Side-chain substitutions in an antibody Fv designed against the protease TraF

The target, TraF, a type IV secretory pathway protease from Sphingomonadaceae: MSPSIDAWAVRADPGPIRRGDLVSFMLVHPLAGPTPVPVTKYAMCLPGDRLQMTEKRSMWPGGKDGWYYCNGHLIAISKPVGRGGVRLEHYVPHQPIIPEGFIFVGSHHHIGCDSYYGPVAIPRLTRMGRVL

The starting antibody Fv: VH: QVQLQQSDAELVKPGASVKISCKASGYTFTDYAMHWAKQKPEQGLEWIGYIDPKDGDTKYNEKFKGKATLTADKSSSTAYMQLNSLTSEDSAVYFCKRDDDPHWGQGTTLTVSS VL: DIQMTQSPASLSVSVGETVTITCRASENIGLGLAWYQQKQGKSPQLLVYAASILADGVPSRFSGSGSGTQYSLKINSLQSEDFGSYYCQHLGADSETFGGGTRLEIK

Structure prediction before any mutation:
Amino acid sequence: MSPSIDAWAVRADPGPIRRGDLVSFMLVHPLAGPTPVPVTKYAMCLPGDRLQMTEKRSMWPGGKDGWYYCNGHLIAISKPVGRGGVRLEHYVPHQPIIPEGFIFVGSHHHIGCDSYYGPVAIPRLTRMGRVL
Amino acid sequence: QVQLQQSDAELVKPGASVKISCKASGYTFTDYAMHWAKQKPEQGLEWIGYIDPKDGDTKYNEKFKGKATLTADKSSSTAYMQLNSLTSEDSAVYFCKRDDDPHWGQGTTLTVSS
Amino acid sequence: DIQMTQSPASLSVSVGETVTITCRASENIGLGLAWYQQKQGKSPQLLVYAASILADGVPSRFSGSGSGTQYSLKINSLQSEDFGSYYCQHLGADSETFGGGTRLEIK
């Protein structure tokens, strides 16, 4: 079970995604390796919300942490290094408002904060429900 | 090594203004925003606002707009907070603190006595 | 405005006990919560930020947890140097709010 989730098991629960819903998607990114990686996170920043990123001091040398705020509230921290010590560049919002069709996902626990991939297109997201 | 040295305690009369300083050393002053906080005796902390010394940008707690004015002098690596129209409710210890790895100044006690 | 409600206001405990201090936010603040320790006559010291990240040099007996609107600071195996006041703080992009504080007294 991921540290960013406080449930034992989850399953698909189709429907409109609302703020705070649990969602899953398959991450395809060079830094996640050649095989798509399943990711389960919370829908924290929705279309129309204001997304800000501020760099702050990191415990890792040679880089800074990216702090992501949705409507002024901290929802994610992205670290300057990934698995295997690979340097990561933070996703930088190109505009202050989450566009239609996208959601910026976040975690309830900092250990799972690795938001280098930016907002996720809604068709890629599956709303999840708790099984237990 | 990082140090924030605040100015000495102040005793002032109601209606006056005061300017409290916070001199930074041990780091690049313009790399971090400077925050200010108020703590009344036997009470909790209140956030006043911050200033980004790189460009002078400020944000204020609404409660302190008009009461506090934050400035920074890059050449002396010093942040300032001016408090206006002082009343006894402004008597408190005031702290500066550096943003993202918060180092705190030692505090400046302000006493407003009529 | 975000309001932070901290409890208890004071607590008297013995060395070696486990303490939990709670903080409730008036709305979902995500990871945006910090915990501070303040000893009498001293400046506050950061213990935890982003709800659960321990600041540099803070002993592992301290831990933060919580999300949404409910947050806790836990101190395992209390030591005599842990007495003092504790504050939660919302770390917003454009504003910050402190909780009312908890005075921790060692029996």
């Amino acid at each position: 079970m991921s540290p960013s989730i406080d449930a034992w098991a989850v399953r698909a629960d189709p429907g409109p995604i609302r703020r705070g819903d649990l969602v899953s998607f398959m991450l395809v990114h060079p830094l996640a390796g050649p095989t798509p990686v399943p990711v389960t996170k919370y829908a924290m920043c929705l279309p129309g919300d204001r997304l800000q990123m501020t760099e702050k001091r990191s415990m890792w040398p040679g880089g800074k942490d990216g702090w992501y705020y949705c409507n002024g509230h901290l929802i994610a921290i992205s670290k300057p290094v990934g698995r295997g010590g690979v340097r990561l560049e933070h996703y930088v919002p190109h505009q202050p408002i989450i566009p239609e069709g996208f959601i910026f996902v976040g975690s309830h626990h900092h250990i799972g904060c690795d938001s280098y991939y930016g907002p996720v297109a809604i068709p890629r997201l599956t709303r999840m429900g708790r099984v237990l | 090594q990082v140090q924030l040295q605040q100015s000495d305690a102040e005793l002032v009369k109601p209606g006056a203004s005061v300017k409290i300083s916070c001199k930074a050393s041990g780091y690049t002053f313009t790399d971090y925003a400077m925050h200010w906080a108020k703590q009344k005796p036997e009470q909790g902390l209140e956030w006043i606002g911050y200033i980004d010394p790189k460009d002078g940008d400020t944000k204020y707690n609404e409660k302190f707009k008009g009461k506090a004015t934050l400035t920074a002098d890059k050449s002396s690596s010093t942040a300032y907070m001016q408090l206006n129209s002082l009343t006894s409710e402004d008597s408190a210890v005031y702290f500066c603190k550096r943003d993202d790895d918060p180092h705190w100044g030692q505090g400046t006690t302000l006493t407003v006595s009529s | 405005d975000i309001q932070m409600t901290q409890s208890p206001a004071s607590l008297s405990v013995s060395v070696g006990e486990t303490v939990t201090i709670t903080c409730r936010a008036s709305e979902n603040i995500g990871l945006g919560l910090a915990w501070y320790q303040q000893k009498q006559g001293k400046s506050p010291q950061l213990l935890v930020y982003a709800a659960s990240i321990l600041a540099d040099g803070v002993p592992s007996r301290f831990s933060g947890s919580g999300s949404g609107t409910q947050y806790s600071l836990k101190i395992n195996s209390l030591q005599s140097e842990d007495f003092g006041s504790y504050y939660c703080q919302h770390l917003g992009a454009d504003s910050e709010t402190f909780g009312g504080g908890t005075r921790l007294e060692i029996k």

The site combined strand residues of the target, including Lys56, Tyr69 and His73 to Ile77, with loops bearing Arg50, Arg57 and His108 to Ile111. Aspartates of the antibody's heavy chain (HC) faced Lys56 and Arg57, while its light chain (LC) covered the histidines and the nonpolar stretch around Leu74. Antibody residues always carry HC or LC here and are numbered sequentially along each chain. All the structures and binding effects we will discuss were computed, not measured.

The first mutant combined LC I53V and LC D56E. LC Ile53 had packed against the target's His110, and LC Asp56 had formed a salt bridge with Arg57. Predicted engagement of the target persisted essentially unchanged, and we stayed with the starting design. The valine only grazed Ile111 and the glutamate found no stable partner, suggesting that neither original contact was essential.

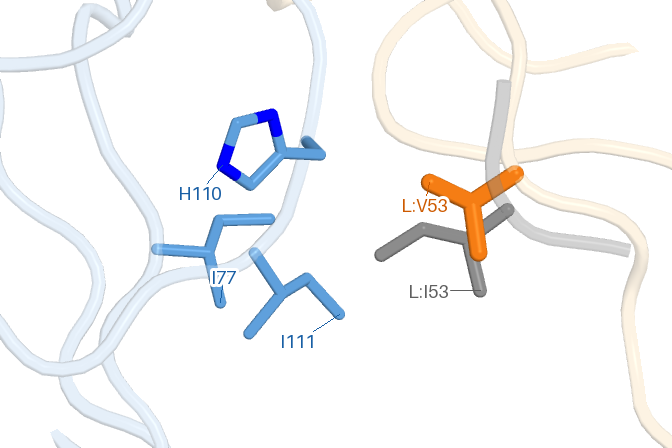
LC I53V near the target's Ile77, His110 and Ile111, with the old side chain in gray, the new one in orange and target residues in blue. Here and below, any dashes link polar atoms that lie close in one sampled model; the text follows the consensus of the predictions, so the two can differ.

Next came HC D100E with LC D94T. HC Asp100 had rested on the target's Lys56 and hydrogen-bonded to the Arg57 backbone, while LC Asp94 had paired with Arg50. This mutant was classed as strongly affinity-reducing in the prediction. No reliable pose emerged. Threonine cannot form the salt bridge, and glutamate may overreach where aspartate fitted, but either could have been responsible.

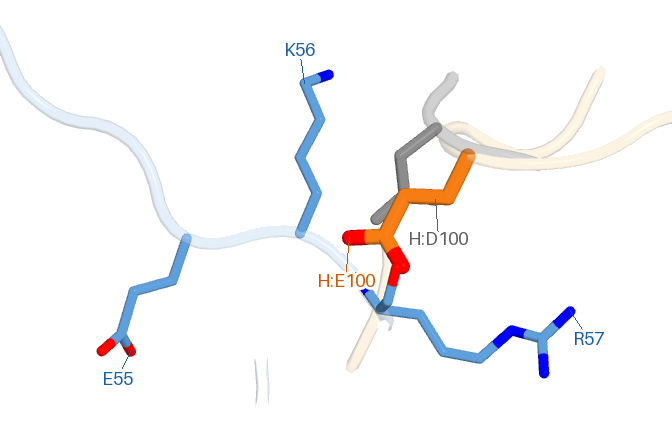
HC D100E beside the target's Glu55, Lys56 and Arg57.

LC I53Y, on its own, replaced the isoleucine lying against the target's His110 with an aromatic ring. Relative to the best design so far, it made the antibody a poorer predicted binder. The model could not place this mutant with confidence, so there were no contacts to explain why.

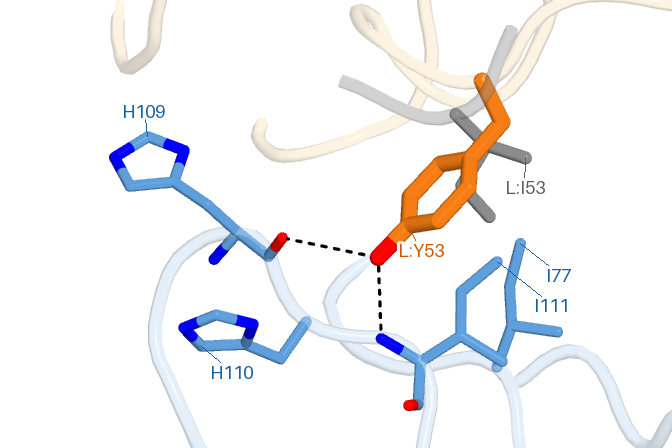
LC I53Y with the target's Ile77, His109, His110 and Ile111.

LC E27H changed a glutamate that had both packed on and hydrogen-bonded to the target's His73. The mutant was predicted to perform worse than the best design so far. The new histidine made no lasting contact, LC Leu31 lost Ile75, and HC Asp101 lost Arg57. A carboxylate was probably the better partner for His73, since it readily accepts a hydrogen bond from the ring.

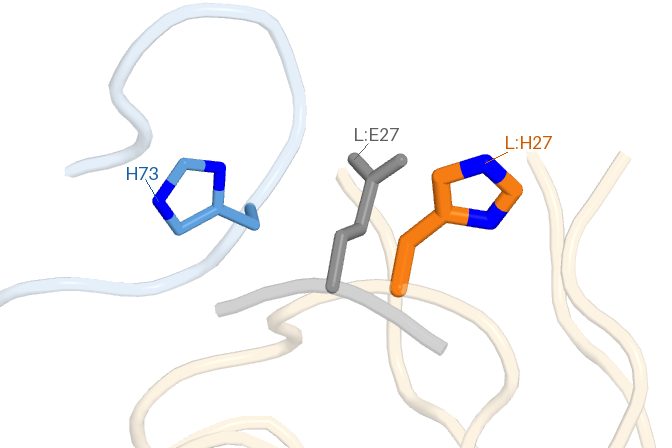
LC E27H opposite the target's His73.

We then come to LC L31Y with LC L91F. LC Leu31 had made a backbone-to-backbone hydrogen bond with the target's Leu74 and packed on Leu74, Ile75, Ala76, His108 and His109. LC Leu91 had only brushed Trp67, Tyr69 and Leu74. The computed verdict was greatly reduced binding. The complex had no dependable pose, perhaps because one or both rings were a poor match for spaces that suited leucine.

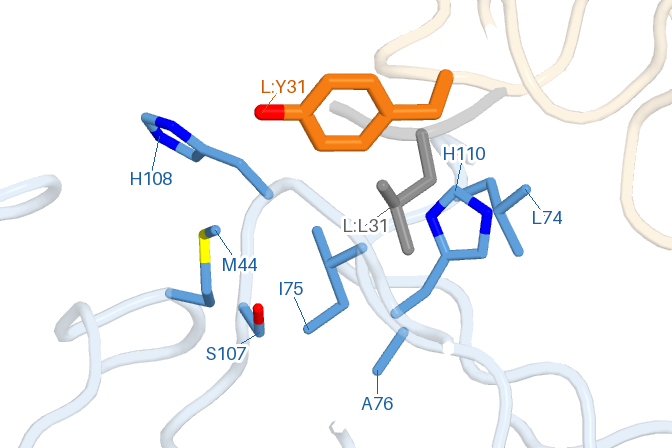
LC L31Y among the target's Leu74, Ile75, Ala76, His108 and His110.

LC L31K changed the same leucine, together with LC G92P at a glycine that had lightly touched the target's Tyr69 and Gly72. Predicted engagement waned sharply. No convincing arrangement was found. Lysine would bring a charge into a partly nonpolar patch, and proline would constrain the CDR-L3 backbone, but the two effects could not be separated.

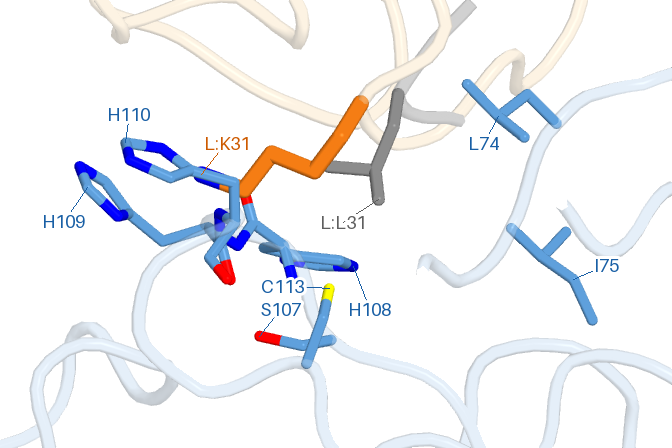
LC L31K, overlaid on the earlier design's pose, near the target's Leu74, Ile75 and His108 to His110.

LC I53P returned to the isoleucine packed on the target's His110. Its predicted classification was affinity-neutral, and it was not kept. Proline still lay against His110, and LC Leu31 now reached that histidine too. A compact nonpolar residue apparently served about as well as isoleucine.

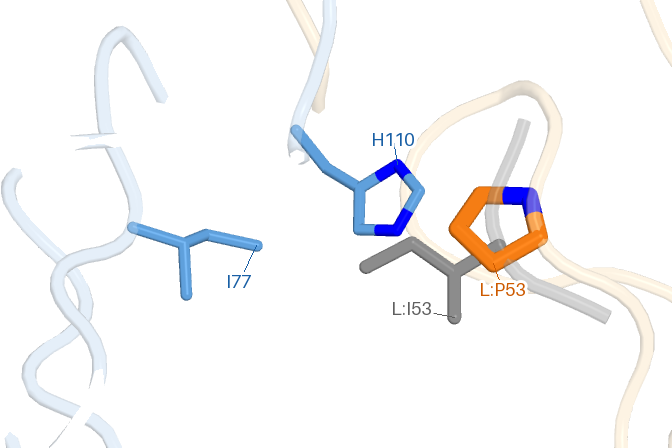
LC I53P next to the target's Ile77 and His110.

Another mutant paired LC A93S with LC E96Q. LC Ala93 had packed on the target's Tyr69 and Gly72 and shared a backbone hydrogen bond with Gly72, whereas LC Glu96 had no regular contact. The pair gave a roughly equivalent predicted binder, so the starting design remained. Serine kept the Tyr69 packing and the backbone bond, glutamine stayed out of contact, and HC Asp101 no longer packed on Arg57. The tolerance made sense, as a small side chain could change without disturbing a main-chain bond.

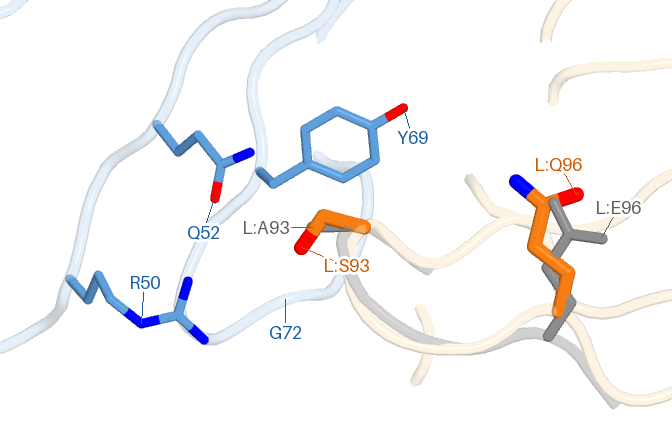
LC A93S and LC E96Q with the target's Arg50, Gln52, Tyr69 and Gly72.

In CDR-H3, HC D99W and HC D101K replaced aspartates that had formed salt bridges with the target's Lys56 and Arg57, respectively. In the model, this mutant performed far worse than the best design so far. Its placement was uncertain. Removing both acids while adding bulk and a positive charge likely clashed with this basic patch.

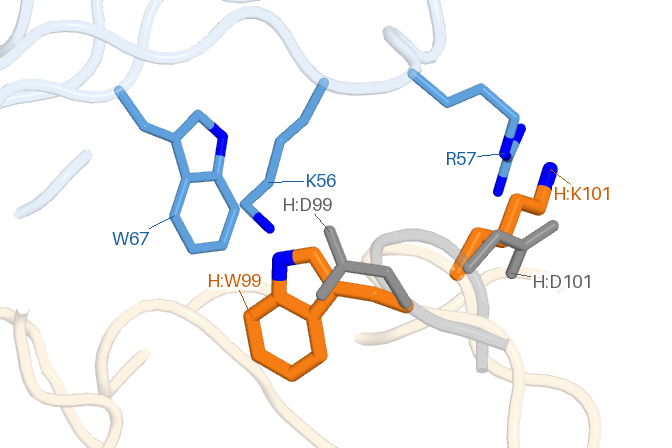
HC D99W and HC D101K, overlaid on the earlier design's pose, by the target's Lys56, Arg57 and Trp67.

LC S52L exchanged a serine that had hydrogen-bonded to the target's His110. The predicted verdict was reduced binding. There was no trustworthy pose to inspect, but leucine lacks the hydroxyl and may have been too large beside the histidine loop.

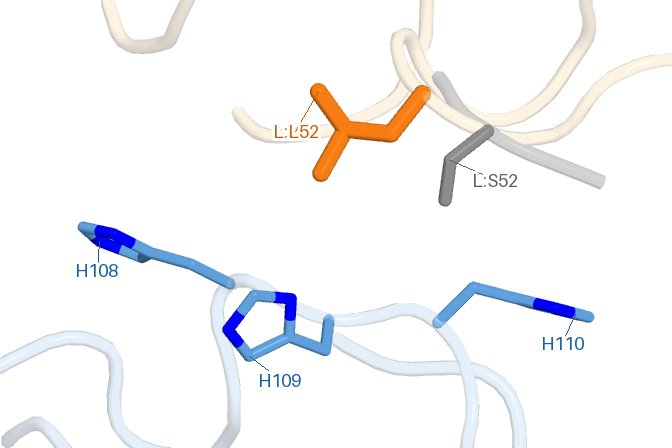
LC S52L facing the target's His108, His109 and His110.

LC G32S added a side chain to a glycine that had just grazed the target's Leu74. Modelled engagement fell steeply, and the antibody could not be confidently positioned. So light a contact hardly explained this. Possibly there was no room for a side chain, or CDR-L1 needed a backbone shape that glycine adopts easily.

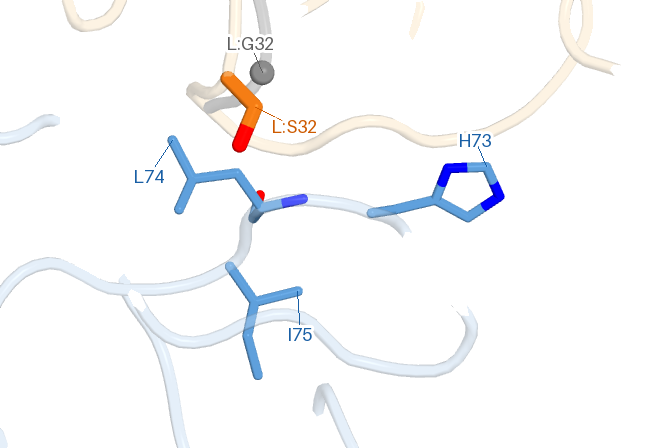
LC G32S, overlaid on the earlier design's pose, near the target's His73, Leu74 and Ile75.

HC P102A altered a CDR-H3 proline that had made no consistent contact with the target. It was classed as affinity-enhancing in the prediction and became the best design so far. The alanine itself barely reached Arg57, but its surroundings shifted. HC Asp31 gained a salt bridge with Lys64, HC Tyr32 a hydrogen bond to the Arg57 backbone, and HC Asp99 a backbone hydrogen bond with Lys56. Meanwhile, HC Asp100 stopped packing on Lys56 and HC Asp101 let go of Arg57. Removing the proline ring probably allowed the heavy chain to settle differently against the basic residues.

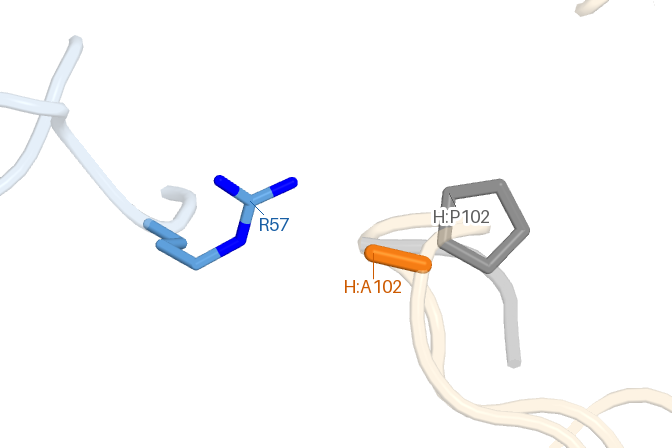
HC P102A near the target's Arg57.

On that background came LC G30Y with LC I53Y. LC Gly30 had skimmed the target's Leu74, and LC Ile53 had packed on His110. Together they made a much better predicted binder, and both were carried forward. LC Tyr30 packed on His73 and Ile75, and LC Tyr53 on Met59, His110 and Ile111, so broader coverage of ring and nonpolar surfaces was a plausible reason. Yet LC I53Y alone had done worse in the starting design. Its effect may have depended on LC Tyr30 or HC Ala102, or LC Tyr30 may have supplied the whole gain.

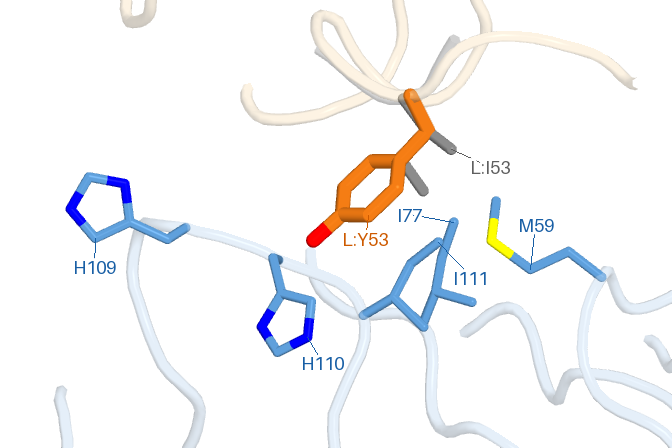
LC I53Y with the target's Met59, Ile77, His109, His110 and Ile111.

LC L31S and LC A93Q then changed two residues with backbone bonds to the target's Leu74 and Gly72, respectively. LC Leu31 had by now been packing on Leu74, Ile75, Ala76 and His110, and LC Ala93 on Tyr69 and Gly72. The mutant was predicted to perform far worse than the best design so far. No credible pose resulted. Serine would give up much of the leucine's packing, and glutamine might crowd a spot where alanine and serine had fitted.

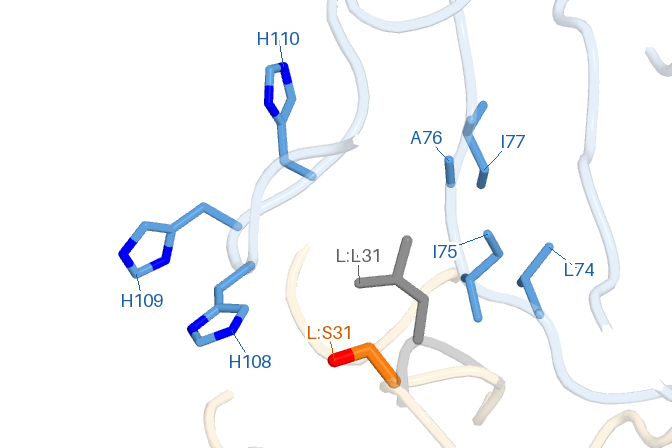
LC L31S, overlaid on the earlier design's pose, among the target's Leu74 to Ile77 and His108 to His110.

HC D31I was combined with LC L91Y. HC Asp31 had formed the salt bridge with the target's Lys64, and LC Leu91 had lightly met Trp67, Tyr69 and Leu74. The computed verdict was much weaker binding, without a well-defined pose. Losing the charge pair, introducing a ring at LC 91, or both could have accounted for it.

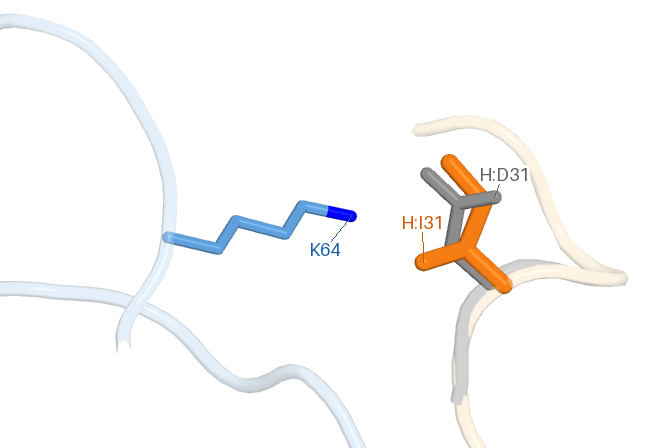
HC D31I, overlaid on the earlier design's pose, opposite the target's Lys64.

The best design overall therefore carried HC P102A, LC G30Y and LC I53Y. It had a confidently modelled interface and was predicted to bind far better than the start.

Its sequence: VH: QVQLQQSDAELVKPGASVKISCKASGYTFTDYAMHWAKQKPEQGLEWIGYIDPKDGDTKYNEKFKGKATLTADKSSSTAYMQLNSLTSEDSAVYFCKRDDDAHWGQGTTLTVSS VL: DIQMTQSPASLSVSVGETVTITCRASENIYLGLAWYQQKQGKSPQLLVYAASYLADGVPSRFSGSGSGTQYSLKINSLQSEDFGSYYCQHLGADSETFGGGTRLEIK

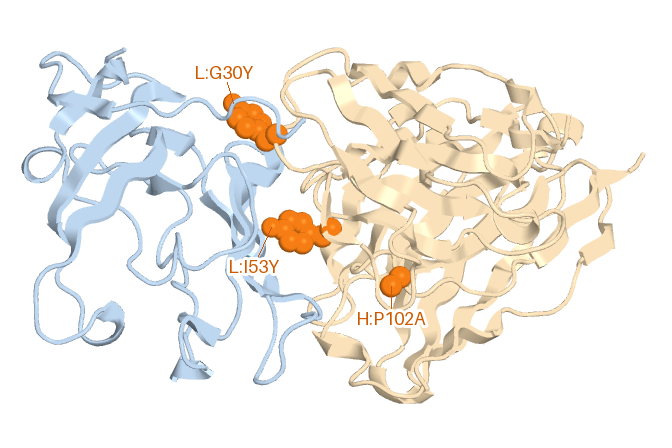
The whole final complex, with the target in pale blue, the antibody in pale orange and side chains that differ from the start as orange spheres.

So what did this target want? The predictions favored acids facing its basic residues: in the final model, HC Asp31, HC Asp99, HC Asp100 and LC Asp94 paired with Lys64, Lys56, Arg57 and Arg50, respectively. They also favored a hydrogen-bond acceptor, LC Glu27, at His73, and alanine over proline at HC 102. Along the target's Gly72 to Ala76, they favored backbone bonds from LC Leu31 and a small residue at LC 93, with tyrosines at LC 30 and LC 53, taken together, extending the packing.

The predictions argued against a side chain at LC 32, leucine at LC 52 and tyrosine at LC 53 as a lone change to the start. They also disfavored every mutant that replaced LC Leu31, put a ring at LC 91 or altered those four aspartates, although each of those mutants carried two substitutions, leaving the individual costs uncertain.